Designing a minibinder against Sjogrens syndrome scleroderma autoantigen 1

The site on this Nitrososphaerota protein, Sjogrens syndrome scleroderma autoantigen 1, poses a problem of mixed chemistry. Nonpolar side chains lie beside positively charged lysines, on a surface that is part helix and part loop. A binder has to fit both kinds of structure and repay the cost of stripping water from any polar group it covers.

The target sequence is: MASRERDVVKRMSEALKAGGKMLAETCPVCGNPLFEIKGEMRCVSCDKPVVVVRDQTESGRALLPVVLSSIETIVVEKLDELSTRLASAVEVKEIEEIAEALDSLLALLMKSEELARVVRRKE

The starting binder, a helical protein of 69 residues, is: GPSLPERVERIANRRLRRPGDDTELINAALAEAISLARSEDEYEEALATFIRVWGRVLEEQRREAARRQ

Predicted structure:
Amino acid sequence: MASRERDVVKRMSEALKAGGKMLAETCPVCGNPLFEIKGEMRCVSCDKPVVVVRDQTESGRALLPVVLSSIETIVVEKLDELSTRLASAVEVKEIEEIAEALDSLLALLMKSEELARVVRRKE
Amino acid sequence: GPSLPERVERIANRRLRRPGDDTELINAALAEAISLARSEDEYEEALATFIRVWGRVLEEQRREAARRQ
């Protein structure tokens, strides 16, 4: 079929080989099946986490791994942006501000990973 | 005899039309379908076929649910 379709199938193959599971849910953007990979619901075609909320009572515990993964993705993007700005920064004040932001974001990633470990132990 | 896509389609149609399709059911059906593959190319073909049939089954289930409401 089309080259793009083959690329999507290859990504799905890689997700399955990594221990992912195909879900009954589909991506609202592209319609491809969602995969659960290490507790995260993702669309491998869009390469994004996806959050599905069903009801309030169930969503708090079921959503946490997905929300944490979404936060981590955003944080990594911000780290990359700040890293680029740090490389070109010359003013001491600017460097200090970027360093503080990087430190806060790294701490957030550490807390996210720790919380994810706690959730996995209770399952 | 039947081609790989035809065999995969038969598995998907048989296993995914039951009420209460969930992650365990879907992945059991998928595992059976991809077990037919003997090469990387066949694995990808089986996976692509399974996903196409599964999408069709989901659409049929949505239409059935809408008719009951």
């Amino acid at each position: 079929m089309a080259s793009r379709e083959r690329d999507v199938v290859k990504r799905m193959s890689e997700a399955l080989k990594a221990g992912g599971k195909m879900l009954a849910e589909t991506c609202p953007v592209c319609g491809n099946p969602l995969f659960e990979i290490k507790g995260e619901m993702r669309c491998v075609s869009c390469d994004k986490p996806v959050v599905v909320v069903r009801d309030q009572t169930e969503s708090g515990r079921a959503l946490l791994p997905v929300v944490l993964s979404s936060i981590e993705t955003i944080v990594v993007e911000k780290l990359d942006e700040l890293s680029t700005r740090l490389a070109s920064a010359v003013e001491v004040k600017e460097i200090e501000e970027i360093a503080e932001a990087l430190d806060s974001l790294l701490a957030l990633l550490m807390k996210s990973e720790e919380l994810a470990r706690v959730v996995r132990r209770k399952e | 005899g039947p081609s790989l896509p035809e065999r995969v389609e038969r598995i998907a149609n048989r296993r995914l039309r039951r009420p209460g399709d969930d992650t365990e059911l879907i992945n059991a059906a998928l595992a059976e379908a991809i077990s037919l593959a003997r090469s990387e190319d066949e694995y990808e073909e089986a996976l692509a076929t399974f996903i196409r049939v599964w999408g069709r089954v989901l659409e049929e289930q949505r239409r059935e649910a809408a008719r009951r409401q």

All structures and binding changes described here come from computer prediction, with no laboratory measurement. Each trial makes one or two mutations in the best design so far and is compared with that design.

1. Q: How does the Leu30Glu variant stack up against the starting design on binding? A: It is predicted to fall behind. Leu30, in the binder's second helix, rests against the target's Leu16 and Met22. With glutamate there, the binder cannot be placed with confidence. A likely reason is that these nonpolar neighbours offer a carboxylate nothing in return for the water it loses. Leucine stays.

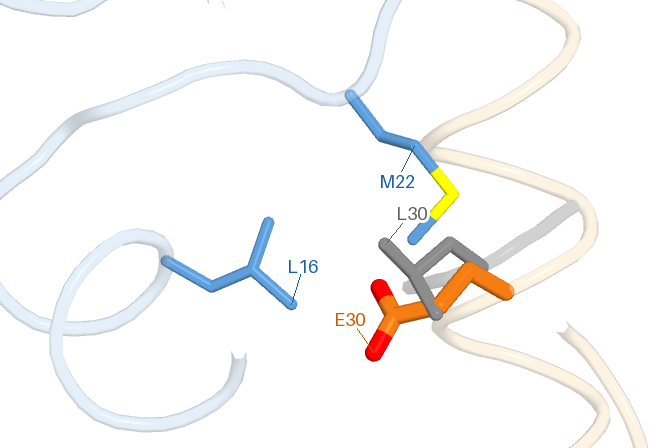
Leu30Glu beside target Leu16 and Met22, with the old side chain in gray, the new one in orange and target residues in blue. The close-ups each come from a single predicted structure, whose polar contacts are dashed; the text follows the consensus of the predictions, so the two can differ.

2. Q: How does Ile51Val alter the way the binder recognises the target? A: Predicted recognition improves. Ile51, in the binder's third helix, touches target Met12, Met22 and Pro33. Valine, one carbon smaller, keeps Met12 and Pro33 but no longer reaches Met22. The space may be tight enough that a compact branched side chain fits more comfortably. Val51 is carried forward.

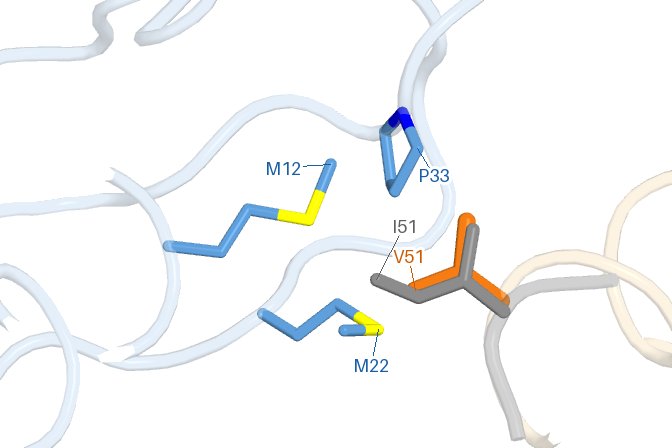
Ile51Val with target Met12, Met22 and Pro33.

3. Q: How would binding shift if the binder took on Gly20Leu/Ala48Met? A: It is expected to stay about the same. In a binder loop, Leu20 grazes target Ala24, where glycine has no steady contact. In the third helix, Met48 keeps alanine's contact with target Val9 and adds Glu5. Elsewhere, binder Trp54 gains contacts with target Met22 and Thr26, and binder Arg62 hydrogen-bonds to Thr26. The added contacts bring no clear benefit, and neither mutation is kept.

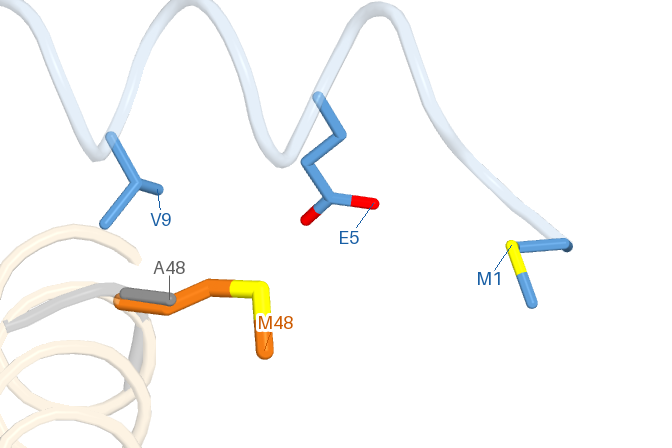
Ala48Met with target Met1, Glu5 and Val9.

4. Q: Tighter or looser binding after Leu47Asp? A: Far looser, by prediction. Leu47, in the binder's third helix, nestles among Val9, Met12, Ser13 and Leu16 on the target helix. The aspartate variant has no reliable bound arrangement, probably because it both removes this packing and puts a charge against a largely nonpolar surface. Leucine stays.

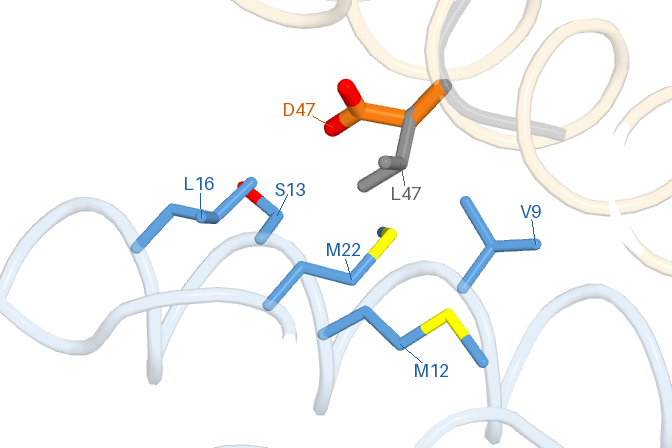
Leu47Asp laid onto the earlier design's pose, with target Val9, Met12, Ser13, Leu16 and Met22.

5. Q: In the computational model, does Asp21Asn tighten or loosen the complex? A: Neither to any clear degree. This binder loop residue only brushes target Ala24, whether as an acid or as a neutral amide, so its charge seems to matter little. Asp21 remains.

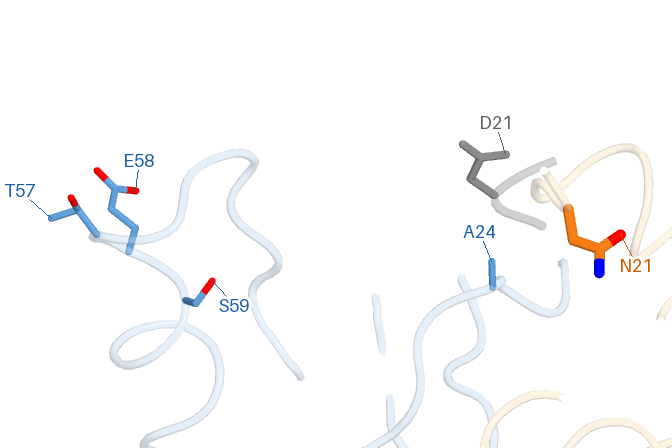
Asp21Asn with target Ala24, Thr57, Glu58 and Ser59.

6. Q: How does the Glu64Arg variant compare with the best design so far? A: Its predicted binding is roughly level. Position 64 lies toward the end of the binder's third helix, and neither side chain makes lasting contact with the target. That probably explains why even a charge reversal is tolerated. The mutation is not kept.

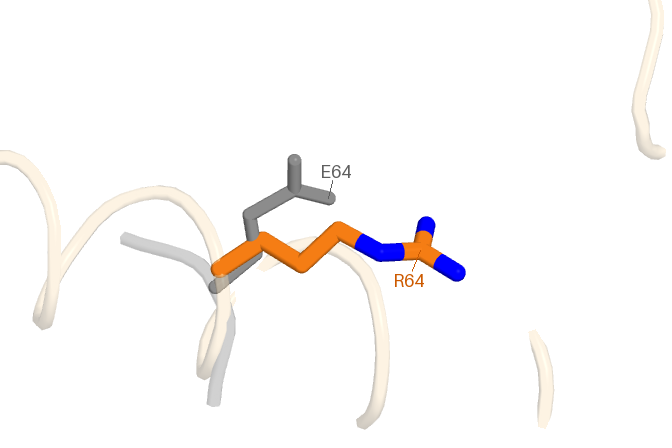
Glu64Arg, with no target residue close enough to be drawn.

7. Q: What does Tyr43Ser do to recognition of the target? A: Predicted recognition worsens sharply. In the best design so far, Tyr43 on the third helix lies against target Ser13. With serine, the model finds no convincing placement for the binder. Serine may simply be too short to reach across to the target helix. Tyrosine stays.

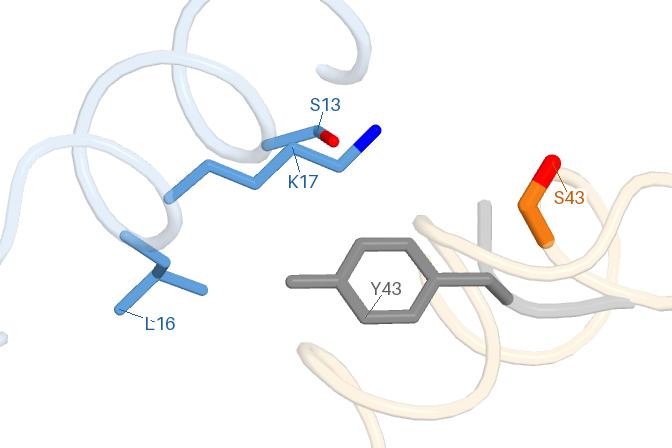
Tyr43Ser laid onto the earlier design's pose, with target Ser13, Leu16 and Lys17.

8. Q: How would binding shift with Ile34Leu/Trp54Arg? A: It is predicted to strengthen. In the binder's second helix, Ile34 has no steady target contact, while leucine lightly touches target Leu16. In the third helix, Trp54 rests on target Ala24 and Pro33. Arginine keeps the Ala24 contact and hydrogen-bonds to the backbone of target Leu23 and Ala24. Its long, flexible side chain ends in hydrogen-bond donors, a plausible match for a loop's free carbonyl groups. This trial alone cannot divide the credit, and both mutations are carried forward.

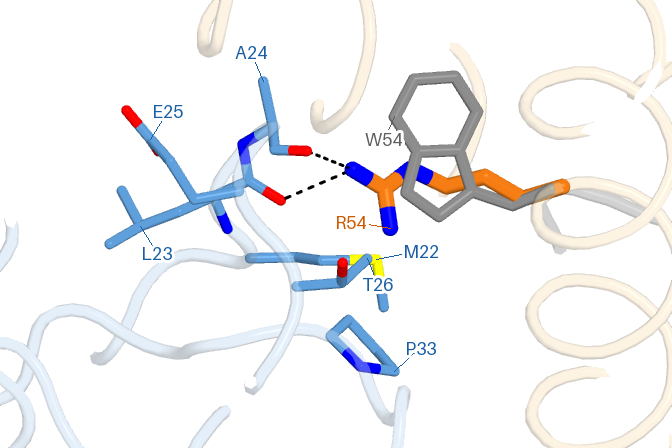
Trp54Arg with target Met22 through Thr26 and Pro33.

9. Q: Tighter or looser binding after Glu40Asp/Arg54Trp? A: Looser, the model predicts. Glu40, in the binder's third helix, forms a salt bridge with target Lys17, whereas the shorter aspartate has no steady partner. Restoring tryptophan at binder position 54 keeps contact with target Ala24 but gives up the hydrogen bonds to the loop backbone. Either loss could be responsible, or both. Glu40 and Arg54 stay.

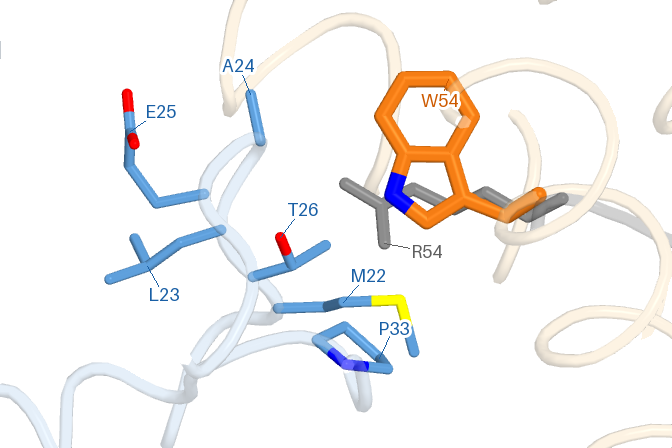
Arg54Trp with target Met22 through Thr26 and Pro33.

10. Q: Does Leu58Met tighten or loosen the modelled complex? A: Neither; it holds about as well as before. Leu58, in the binder's third helix, just reaches target Thr26, and methionine settles against it more fully. Closer contact with this partly polar residue at the edge of the site apparently adds little. Leucine is retained.

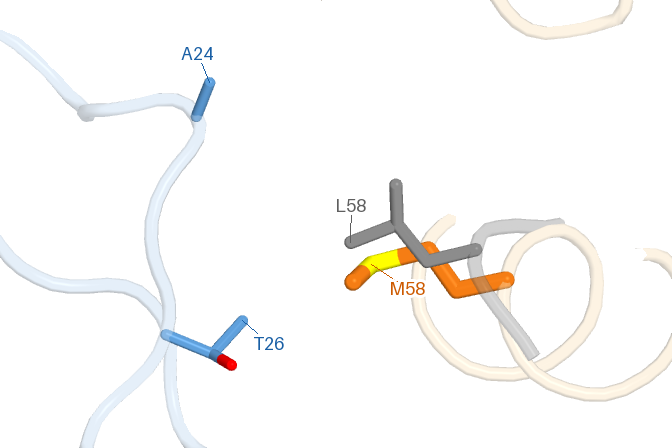
Leu58Met with target Ala24 and Thr26.

11. Q: How does the Asp22Met variant stack up against the best design so far? A: It comes out ahead in predicted binding. Asp22, at the start of the binder's second helix, has no stable target contact, while methionine lies against target Ala24. Binder Thr23 also gains packing with target Leu23 and a hydrogen bond to the Ala24 backbone, and binder Arg54 adds one to the backbone of target Glu25. A nonpolar partner for alanine's methyl group may help seat the binder along this loop. The methionine is carried forward.

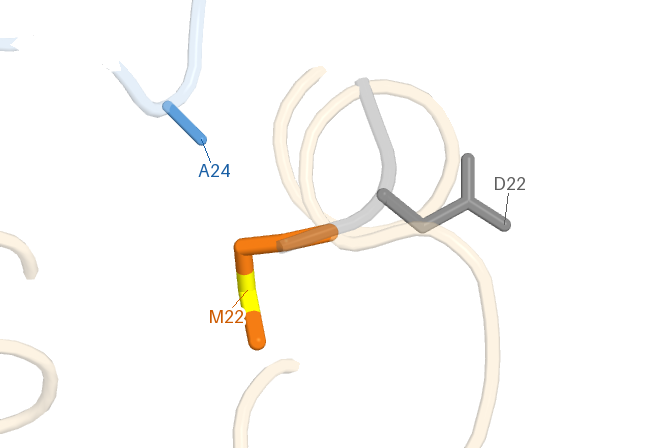
Asp22Met with target Ala24.

12. Q: How does Arg38Leu alter recognition of the target? A: Predicted recognition is essentially unchanged. Position 38 sits in the loop between the binder's second and third helices, where neither residue engages the target. Leucine presumably has no target surface to cover, and it is not adopted.

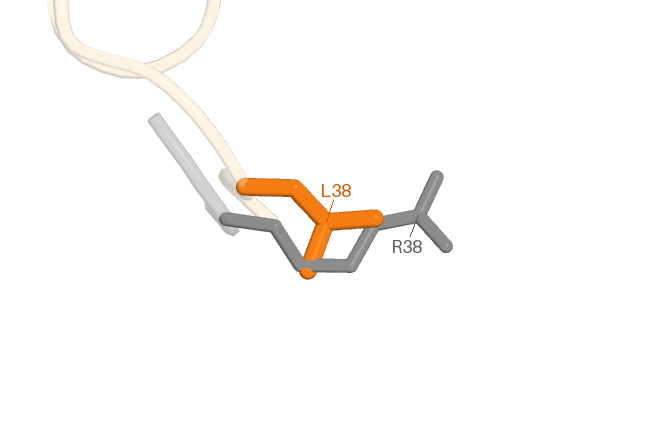
Arg38Leu, with no target residue near enough to be shown.

13. Q: How would binding shift if the binder took on Asp41Glu/Val51Lys? A: It is predicted to weaken greatly. Both positions are in the binder's third helix, where Asp41 has no steady target contact and Val51 fits against target Met12 and Pro33. The variant yields no trustworthy complex. A long, charged lysine in that nonpolar space is the likelier cause, although it is not tested alone. Both mutations are dropped.

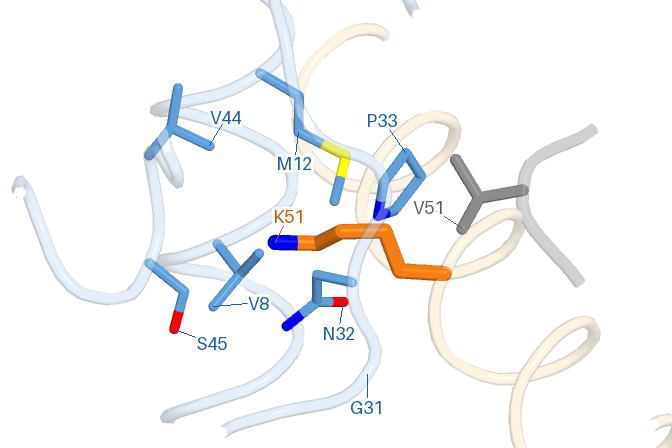
Val51Lys laid onto the earlier design's pose, with target residues including Val8, Met12 and Pro33.

14. Q: Tighter or looser binding after Glu32Arg? A: Neither, really, in the prediction. Although the binder's second helix supplies several interface residues, position 32 makes no lasting target contact with either charge, so the swap probably has little to act on. Glutamate remains.

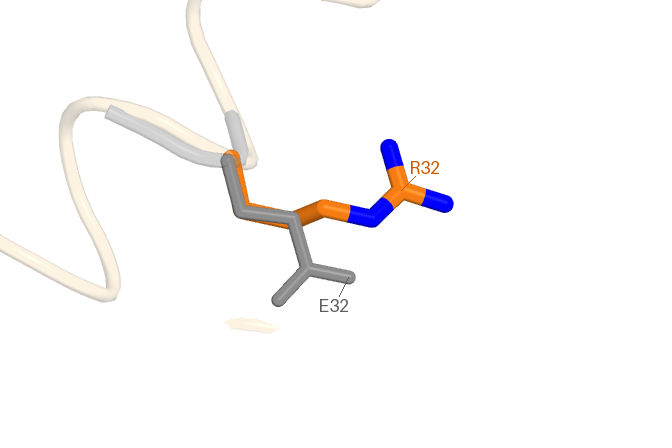
Glu32Arg, with no target residue within drawing distance.

15. Q: In the model, does Met22Val/Tyr43Asn tighten or loosen the complex? A: It leaves it about as tight as before. Valine at binder position 22 still touches target Ala24. Binder Asn43 trades tyrosine's packing against target Ser13 and Lys17 for a hydrogen bond to Ser13. Binder Glu44 gains packing with target Lys10, while binder Thr23 loses its hold on target Leu23 and Ala24. Gains and losses may cancel. Set beside trial 7, this suggests that position 43 can do without a ring if it still reaches the target. Neither mutation is kept.

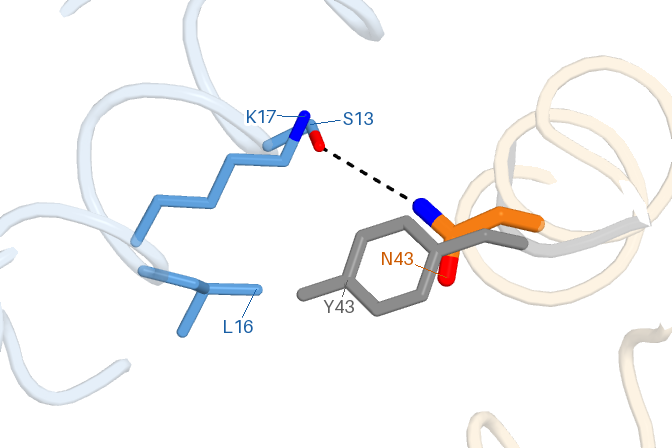
Tyr43Asn with target Ser13, Leu16 and Lys17.

16. Q: How does Arg54Trp alone compare with the best design so far? A: It falls behind in predicted binding. Binder Arg54 hydrogen-bonds to the backbone of target Leu23, Ala24 and Glu25 and touches Pro33. Tryptophan only rests on Ala24, and binder Thr23 also loses its contacts with the loop. With no second mutation involved, this shows that the model prefers arginine here, most likely for its backbone hydrogen bonds. Arg54 stays.

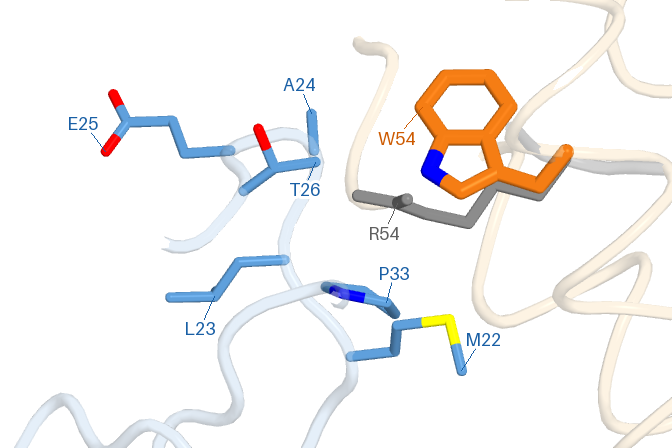
Arg54Trp beside target Met22, Leu23, Ala24, Glu25, Thr26 and Pro33.

17. Q: How does Arg15Lys/Val51Thr affect recognition of the target? A: Computed recognition is about the same. Position 15, in the binder's first helix, has no steady target contact as either residue. Binder Thr51 keeps valine's contacts with target Met12 and Pro33, and binder Arg54 gains one with target Met22. Threonine has nearly the shape of valine, which suggests that a compact fit matters more here than being wholly nonpolar. The pair is not carried forward.

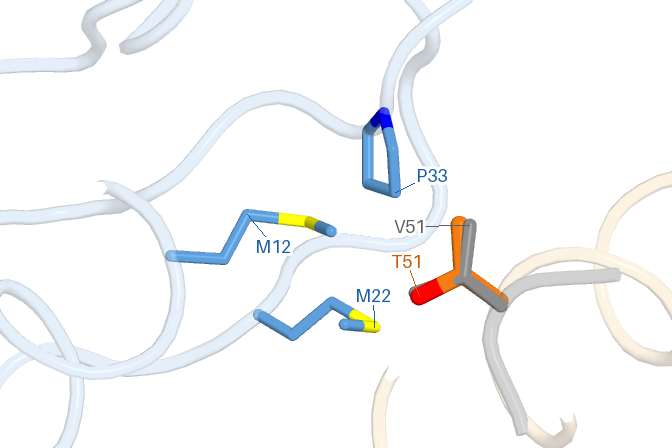
Val51Thr with target Met12, Met22 and Pro33.

18. Q: How would binding shift with Asn27His? A: It is expected to shift little, if at all. Asn27, in the binder's second helix, touches target Lys21 and hydrogen-bonds to the backbone of target Met22. Histidine holds neither contact steadily, so the contacts do not explain why it does as well. Asparagine remains.

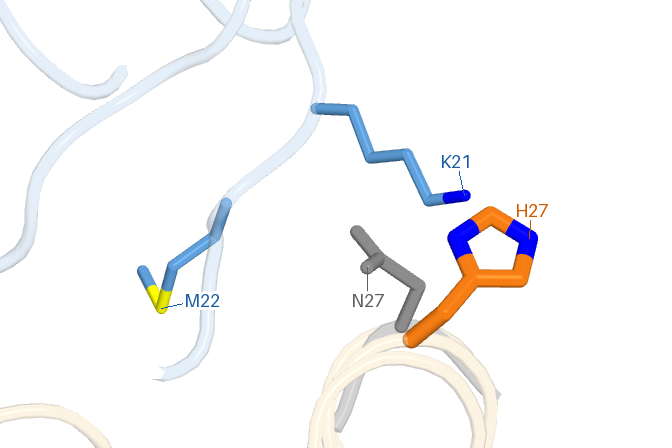
Asn27His with target Lys21 and Met22.

The best design overall comes from trial 11 and differs from the start by Asp22Met/Ile34Leu/Ile51Val/Trp54Arg. It is predicted to bind far better than the starting design, and its interface is modelled with confidence.

Its sequence is: GPSLPERVERIANRRLRRPGDMTELINAALAEALSLARSEDEYEEALATFVRVRGRVLEEQRREAARRQ

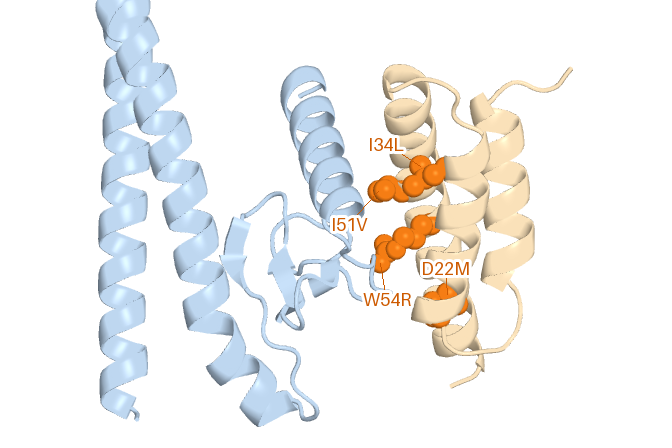
The whole final complex, with the target in pale blue, the binder in pale orange and the side chains that differ from the start as orange spheres.

The predictions favor a binder with a nonpolar centre. Binder Leu47 covers the target helix from Val9 to Leu16, and binder Leu30 meets target Leu16 and Met22. Binder Ile26 and Phe50 also lie against target Met22, though neither is varied. Position 51 does best with a compact, uncharged side chain, valine or apparently threonine, against target Met12 and Pro33.

Along the target loop, the predictions favor arginine at binder position 54, bonding to the backbone from Leu23 to Glu25, and a nonpolar residue such as methionine at binder position 22, against target Ala24. Binder position 43 seems to need enough reach to meet target Ser13, as tyrosine and asparagine do.

The changes to avoid are acids at binder positions 30 and 47, serine at 43, a return to tryptophan at 54, and probably lysine at 51. Changing the charge at positions away from the interface, such as 32, 38 and 64, makes little difference to predicted binding.